Student: The target is a snaclec EMS16 subunit beta-like protein from Doryrhamphus excisus: MKDNGVCCPEGWTQLNDRCYIVQSDRRNFSDAESICNIIGGNLASIRDAVENVVVFQLAQSENEIPAWIGLHNAFDDGMLFWTDGTVFDFSALVDPFSPGASCAVMGTAFWSAQSCGLELPFVCLRESSCYKK

The starting binder is a nanobody, numbered sequentially along its chain: QVQLQESGGGLVQAGGSLRLSCAASGTTVSINDMGWYRQAPGKERELVAGITRNGGTYYADSVKGRFTISRDNAKNTVYLQMNSLKPEDTAVYYCAVFIRRGGGYIPVERYWGQGTQVTVSS

In silico complex, binder last:
């Protein structure tokens, strides 16, 4: 087993139990989630205001705003889900999802609804390998 | 039951080429995300290349321009064409498939193959 004390892979930014990376390739929501899965994570979920600020600042510092985050309305029934299965109980969404705009983008420190087919940069998240809480 | 069988590994001199194959059964490669990974002795398994169910591709920086991932849906097989091989590419190569079982709220499941050894001599 090759855990050499590295908590996040090279190039990822750590906050507590999570690692984040901005992907500059422009992908639609589905492919963005797929690429995150392939590199070992998911599109970023956001559990609180501190995570929201860190994710926003990371994407902004890379000049990759607006960016996909993992919130979507997969069944078009008003139920919102994070792609990584995190409970949806923190929101910075400023407009409702609708048919044709059922995926979330981070354009500021707030999130807005967008067409899932739009090609955007995106933020991936994975668990830190050595977080001790 | 999902099974992945890698083949095409072997010994090759630096600068040479190999093509790896990953044949899938129990699942369909055209509807799932797939990837190639490698693990050298004493190191963590790392991503080499990925292909999304929509045909999008992704490559690790260390292999960009040298390796190509592709899919043959008729053969239910994913390939990794490896050109300009270097001794640093020596590793066991694994393919993986990511299977979605229940809409968007159940996490995707990853399944691995058995691996194939690639050895690049200097």

How does it sit?

Tutor: Every structure and binding effect here is computed, not measured. The nanobody covers a target helix. Binder Asp33 in CDR1 and Thr52, Arg53 and Asn54 in CDR2 share hydrogen bonds with the target's Ser30, Asp31 and Ser34 patch. Binder Leu47, Tyr58 and Phe98 cover the hydrophobic target cluster of Ile35, Ile38 and Ile39, while Tyr105 in CDR3 reaches target Phe75 and Phe81.

Student: Weaker or stronger: the binder with arginine in place of both Gly50 and Tyr58, and glutamate in place of Asn54?

Tutor: Far weaker, by prediction, with no reliable pose. In CDR2, glutamate would face the acidic target Asp31, and the arginines would bring charge beside the isoleucines. Any of these could be responsible.

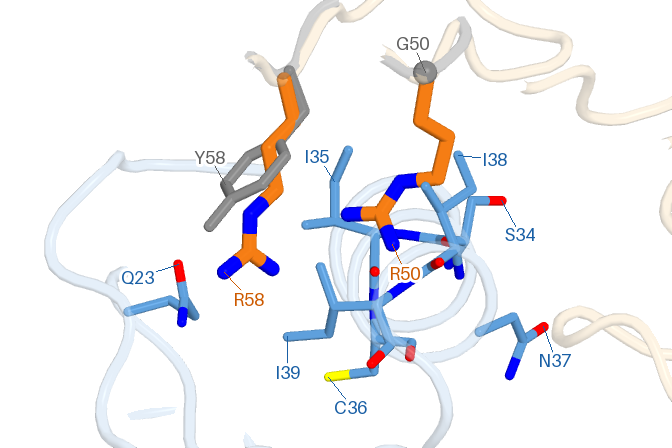
Arginines at binder 50 and 58, overlaid on the earlier pose near target Ile35, Ile38 and Ile39, with old side chains gray, new ones orange and target residues blue. These views use one predicted model apiece and draw its polar contacts as dashes; a bond that most other predictions lack is treated as absent in the text.

Student: Does leucine in place of Phe98, with threonine in place of Ile106, raise, lower or preserve binding?

Tutor: It raises predicted binding, making this the incumbent, the best design so far and the base for further substitutions. In CDR3, Leu98 lies against target Asn37 and Ile38 as phenylalanine did, while position 106 has no lasting contact either way. Binder Tyr58 gains a hydrogen bond to target Gln23, and binder Tyr105 trades target Phe75 for Thr83. Neither substitution can take sole credit.

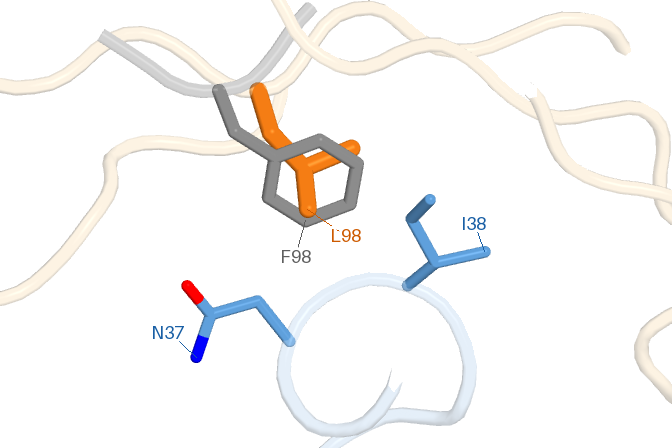
Leucine in place of Phe98, beside target Asn37 and Ile38.

Student: Would aspartate in place of Tyr58, threonine in place of Leu98 and asparagine in place of Arg100 hurt binding?

Tutor: Yes, they're predicted to hurt badly, leaving no dependable pose. Positions 58 and 98 probably cover the target isoleucines poorly with small polar side chains, and binder Arg100's hydrogen bond to target Asn37 is also at stake.

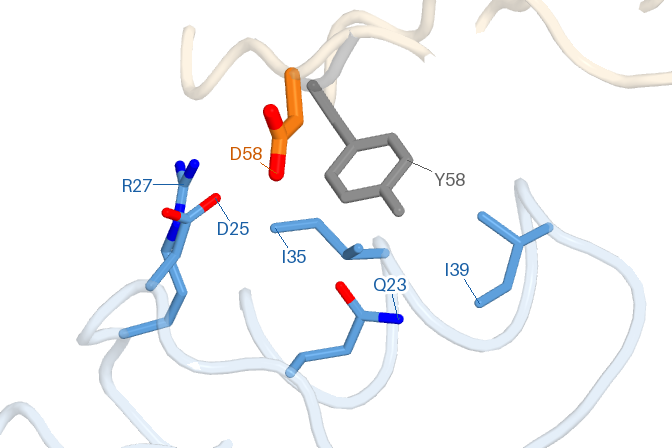
Aspartate in place of Tyr58, overlaid on the earlier pose near target Gln23, Ile35 and Ile39.

Student: With histidine in place of Thr57 and tyrosine in place of Arg100, how well does it bind?

Tutor: Less well, in the model, and in a different pose. Position 57 loses its backbone hydrogen bond to target Arg27 and only grazes Gly85. Position 100 leaves target Asn37 to rest on Ser30 and Thr83 and hydrogen-bond to His72, apparently without making up the loss.

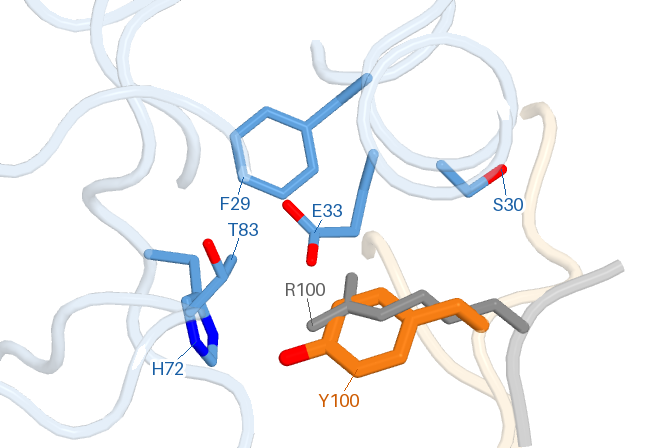
Tyrosine in place of Arg100 near target Ser30, His72 and Thr83, with the old binder overlaid on the new pose.

Student: If it carried serine in place of Thr52 and phenylalanine in place of Tyr105, would binding get stronger?

Tutor: No, it's expected to weaken greatly. Binder Ser52 keeps the hydrogen bond to target Asp31 but loses threonine's packing against Asp31, Ser34 and Ile35. Binder Phe105 still meets target His72 and Thr83, adding Phe29, Ser30 and Glu33. The missing methyl, the missing hydroxyl or both may matter.

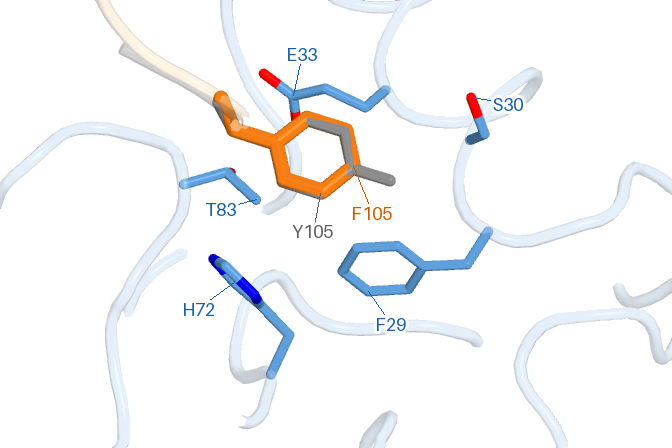
Phenylalanine in place of Tyr105, among target Phe29, Ser30, Glu33, His72 and Thr83.

Student: Before I order tyrosine in place of both Asp33 and Gly50, does that hurt binding?

Tutor: Yes, predicted binding suffers severely, and no clear pose emerges. Binder Asp33 hydrogen-bonds to target Ser34, and binder Gly50 just brushes target Ile38. Large rings may not fit so near the helix.

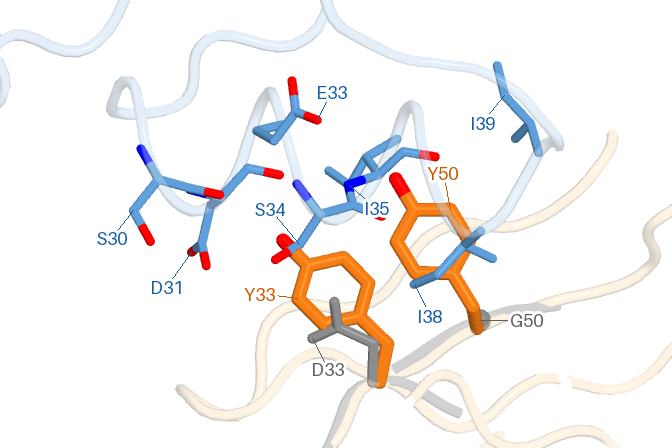
Tyrosines at binder 33 and 50, overlaid on the earlier pose near target Ser34 and Ile38.

Student: Weaker or stronger: asparagine in place of Thr52 and threonine in place of Tyr105?

Tutor: Much weaker, as computed, with no trustworthy placement. This step removes both the branched side chain against target Ser34 and Ile35 and the ring against target His72 and Thr83, so lost packing is a plausible cause.

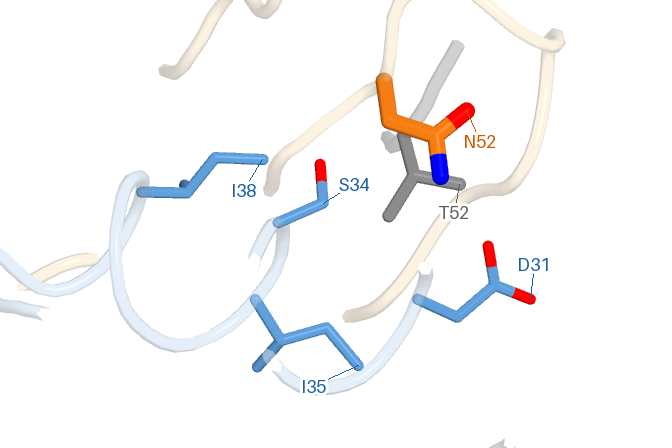
Asparagine in place of Thr52, near target Asp31, Ser34 and Ile35.

Student: Does glycine in place of Asp33, with leucine in place of Asn54, raise, lower or preserve binding?

Tutor: It sharply lowers modelled binding, and the pose is uncertain. The old side chains hydrogen-bond to target Ser34 and Asp31 respectively, and neither replacement has a side chain that can.

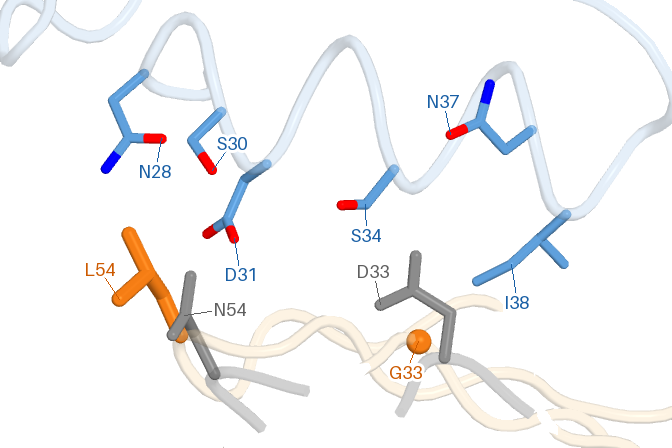
Glycine at binder 33 and leucine at 54, near target Asp31, Ser34 and Ile38.

Student: Would glycine in place of Asn54 and asparagine in place of Pro107 hurt?

Tutor: No, they're predicted to help, and this becomes the incumbent. Binder Gly54 gives up the hydrogen bond to target Asp31, so that bond looks dispensable. Position 107 in CDR3 has no stable contact before or after. Binder Arg100 switches its hydrogen bonding from target Asn37 to Ser30 and Ser34, while binder Arg53 releases Ser34. The loops may be settling differently.

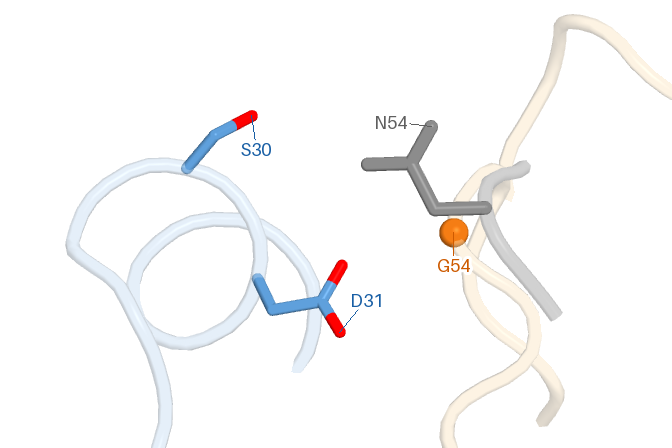
Glycine in place of Asn54, near target Ser30 and Asp31.

Student: After isoleucine in place of Thr28, asparagine in place of Gly54 and valine in place of Tyr58, how well does it bind?

Tutor: About as well, by prediction, so the incumbent stays. Binder Asn54 regains its bond to target Asp31, valine covers target Ile35 and Ile39 as tyrosine did, and position 28 in CDR1 remains without steady contact.

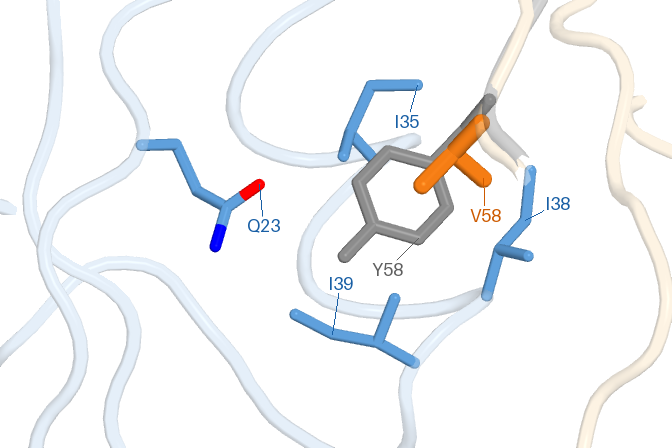
Valine in place of Tyr58, near target Ile35 and Ile39.

Student: Would binding get stronger with serine in place of Asp33, leucine in place of Gly56 and histidine in place of Tyr105?

Tutor: No, computed binding falls steeply, with no convincing pose. Leucine may crowd target Arg27 and Asp31, which glycine only skims. Serine may lose aspartate's hold on target Ser34, and histidine may fill the target patch around Phe29, His72 and Thr83 less well.

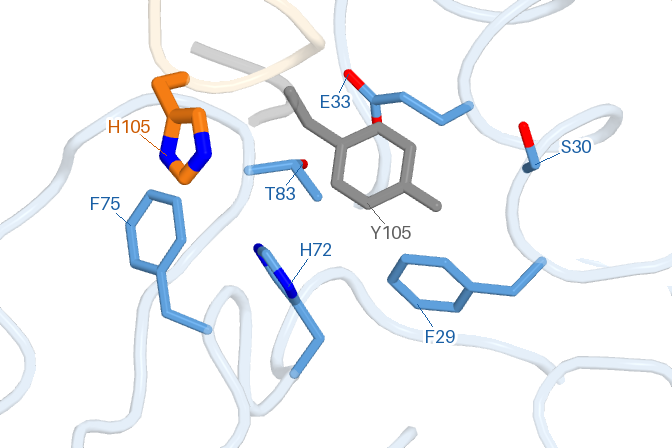
Histidine in place of Tyr105, overlaid on the earlier pose near target Phe29, His72 and Thr83.

Student: Before I order alanine in place of Gly56, valine in place of Tyr58 and isoleucine in place of Val108, do they hurt?

Tutor: No, they improve predicted binding and are carried forward. Alanine rests against target Arg27 and Asp31, and isoleucine in CDR3 against target Asn37, where their predecessors hardly reached. Valine keeps target Ile35 but loses Ile39. Filling small gaps may explain the gain, though the substitutions share the credit.

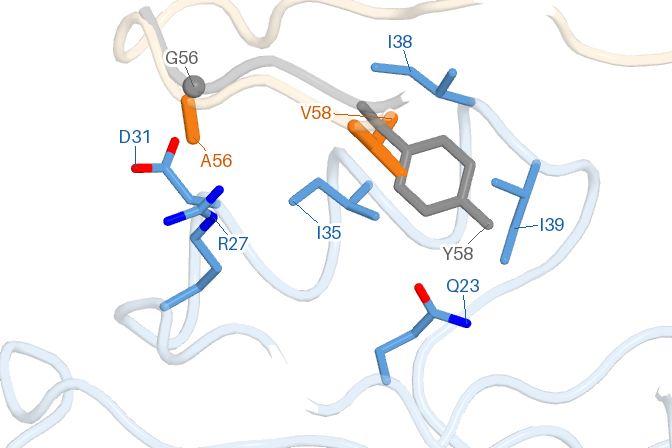
Alanine at binder 56 and valine at 58, near target Arg27, Asp31 and Ile35.

Student: Weaker or stronger: arginine in place of both Gly50 and Tyr105, with tyrosine in place of Leu98?

Tutor: Far weaker in the model, and differently docked. Positions 50 and 98 leave target Ile38, the first for target Met79 and Phe88, the second for Phe75, Asp77, Met79 and Phe81. Position 105 retains only target Phe29 and His72. Added bulk may push the binder off its helix.

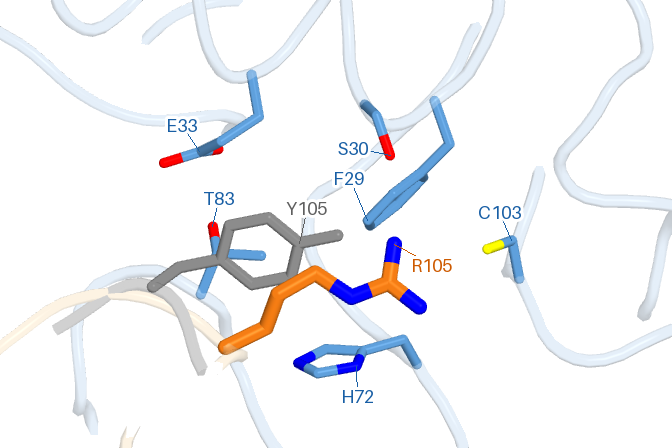
Arginine in place of Tyr105, near target Phe29, Glu33 and His72.

Student: Does valine in place of Ile108, with glutamine in place of Arg110, raise, lower or preserve binding?

Tutor: It roughly preserves predicted binding, and the incumbent stands. Valine scarcely reaches target Asn37, and glutamine drops arginine's hydrogen bond to that residue's backbone. These CDR3 contacts may be minor, or offset by binder Arg100 bonding to target Ser30.

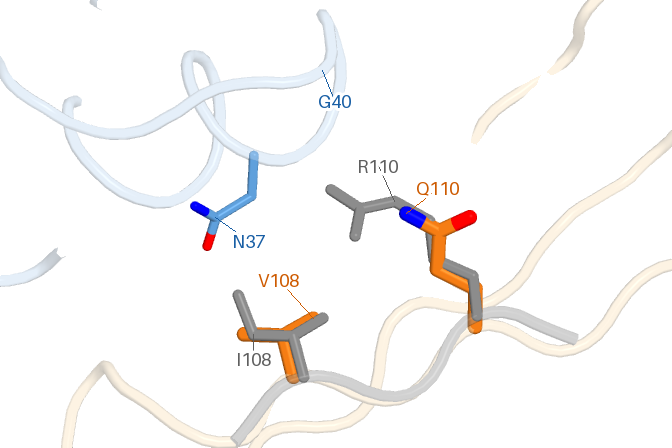
Valine at binder 108 and glutamine at 110, near target Asn37 and Gly40.

Student: Would lysine in place of Thr52 and alanine in place of Thr106 hurt?

Tutor: Yes, they're predicted to hurt greatly, and the pose changes. Position 52 abandons target Asp31, Ser34 and Ile35 for Met79 and the Leu80 backbone. Position 106 loses its faint touch on the target loop around Asp84. Lysine is perhaps too long for threonine's spot, despite the acid nearby.

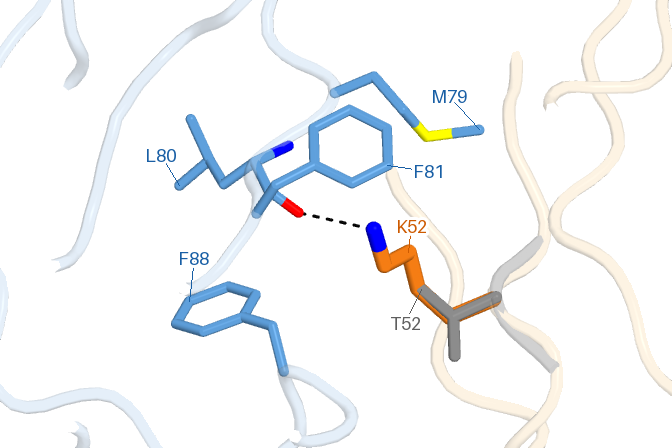
Lysine in place of Thr52 near target Met79 and Leu80, with the old binder overlaid on the new pose.

Student: With valine in place of Ala56 and phenylalanine in place of Leu98, how well does it bind?

Tutor: Less well, by prediction. Both positions keep their partners, so their own contacts don't explain it. Elsewhere, binder Leu47, Thr52 and Thr57 lose target Ile39, Ile35 and Arg27 respectively, suggesting that extra bulk displaces neighbours.

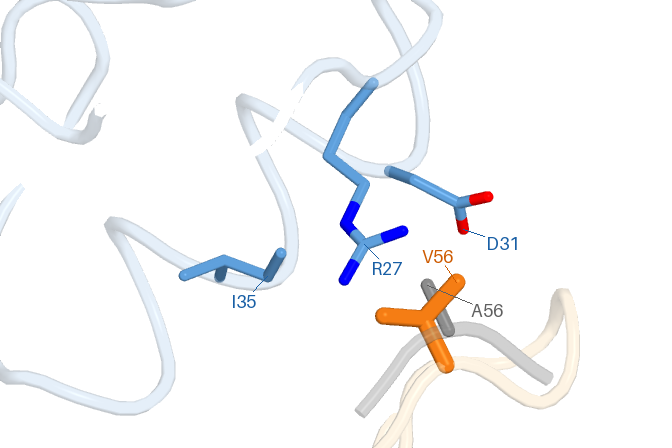
Valine in place of Ala56, near target Arg27, Asp31 and Ile35.

Student: Would binding get stronger with phenylalanine in place of Met34, valine in place of Gly50 and leucine in place of Tyr105?

Tutor: No, it's expected to be far weaker, without a settled pose. Binder Met34 in CDR1 and Gly50 only graze target Ile38, but that needn't mean there is room to grow. Leucine also lacks the ring that lies against target Phe29 and His72.

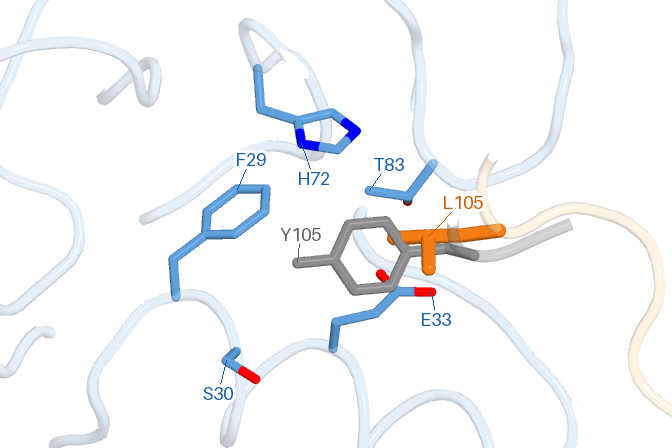
Leucine in place of Tyr105, near target Phe29, His72 and Thr83.

Student: Which design comes out best?

Tutor: The incumbent carrying Gly54, Ala56, Val58, Leu98, Thr106, Asn107 and Ile108. Its modelled interface is confident, and it is predicted to bind far better than the start: QVQLQESGGGLVQAGGSLRLSCAASGTTVSINDMGWYRQAPGKERELVAGITRGGATVYADSVKGRFTISRDNAKNTVYLQMNSLKPEDTAVYYCAVLIRRGGGYTNIERYWGQGTQVTVSS

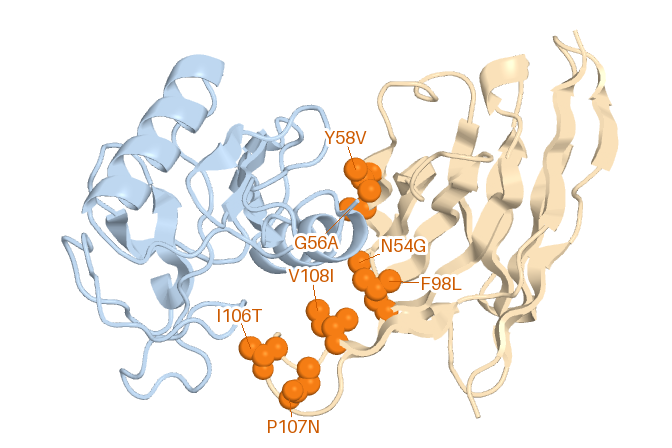
The final complex, with the target pale blue, the binder pale orange and side chains that differ from the start as orange spheres.

Student: What does this target want from a binder?

Tutor: The predictions favor a close fit along its helix. Binder Asp33 and Thr52 supply short polar side chains that pack while hydrogen-bonding to target Ser34 and Asp31. Binder Leu47, Val58 and Leu98 give the isoleucines hydrophobic cover, and framework Tyr37 bonds to the target Ile38 backbone. A small residue at binder 56 and the backbone of 57 meet target Arg27. Binder Arg100 offers hydrogen bonds along the helix, and Tyr105 lays its ring against target Phe29, Glu33, His72 and Thr83. Binder positions 54, 108 and 110 seem more tolerant.

The predictions disfavor enlarging binder Gly50, putting charge at 58, and replacing Asp33, Thr52, Arg100 or Tyr105. Those substitutions always come with others, so each warning is an inference.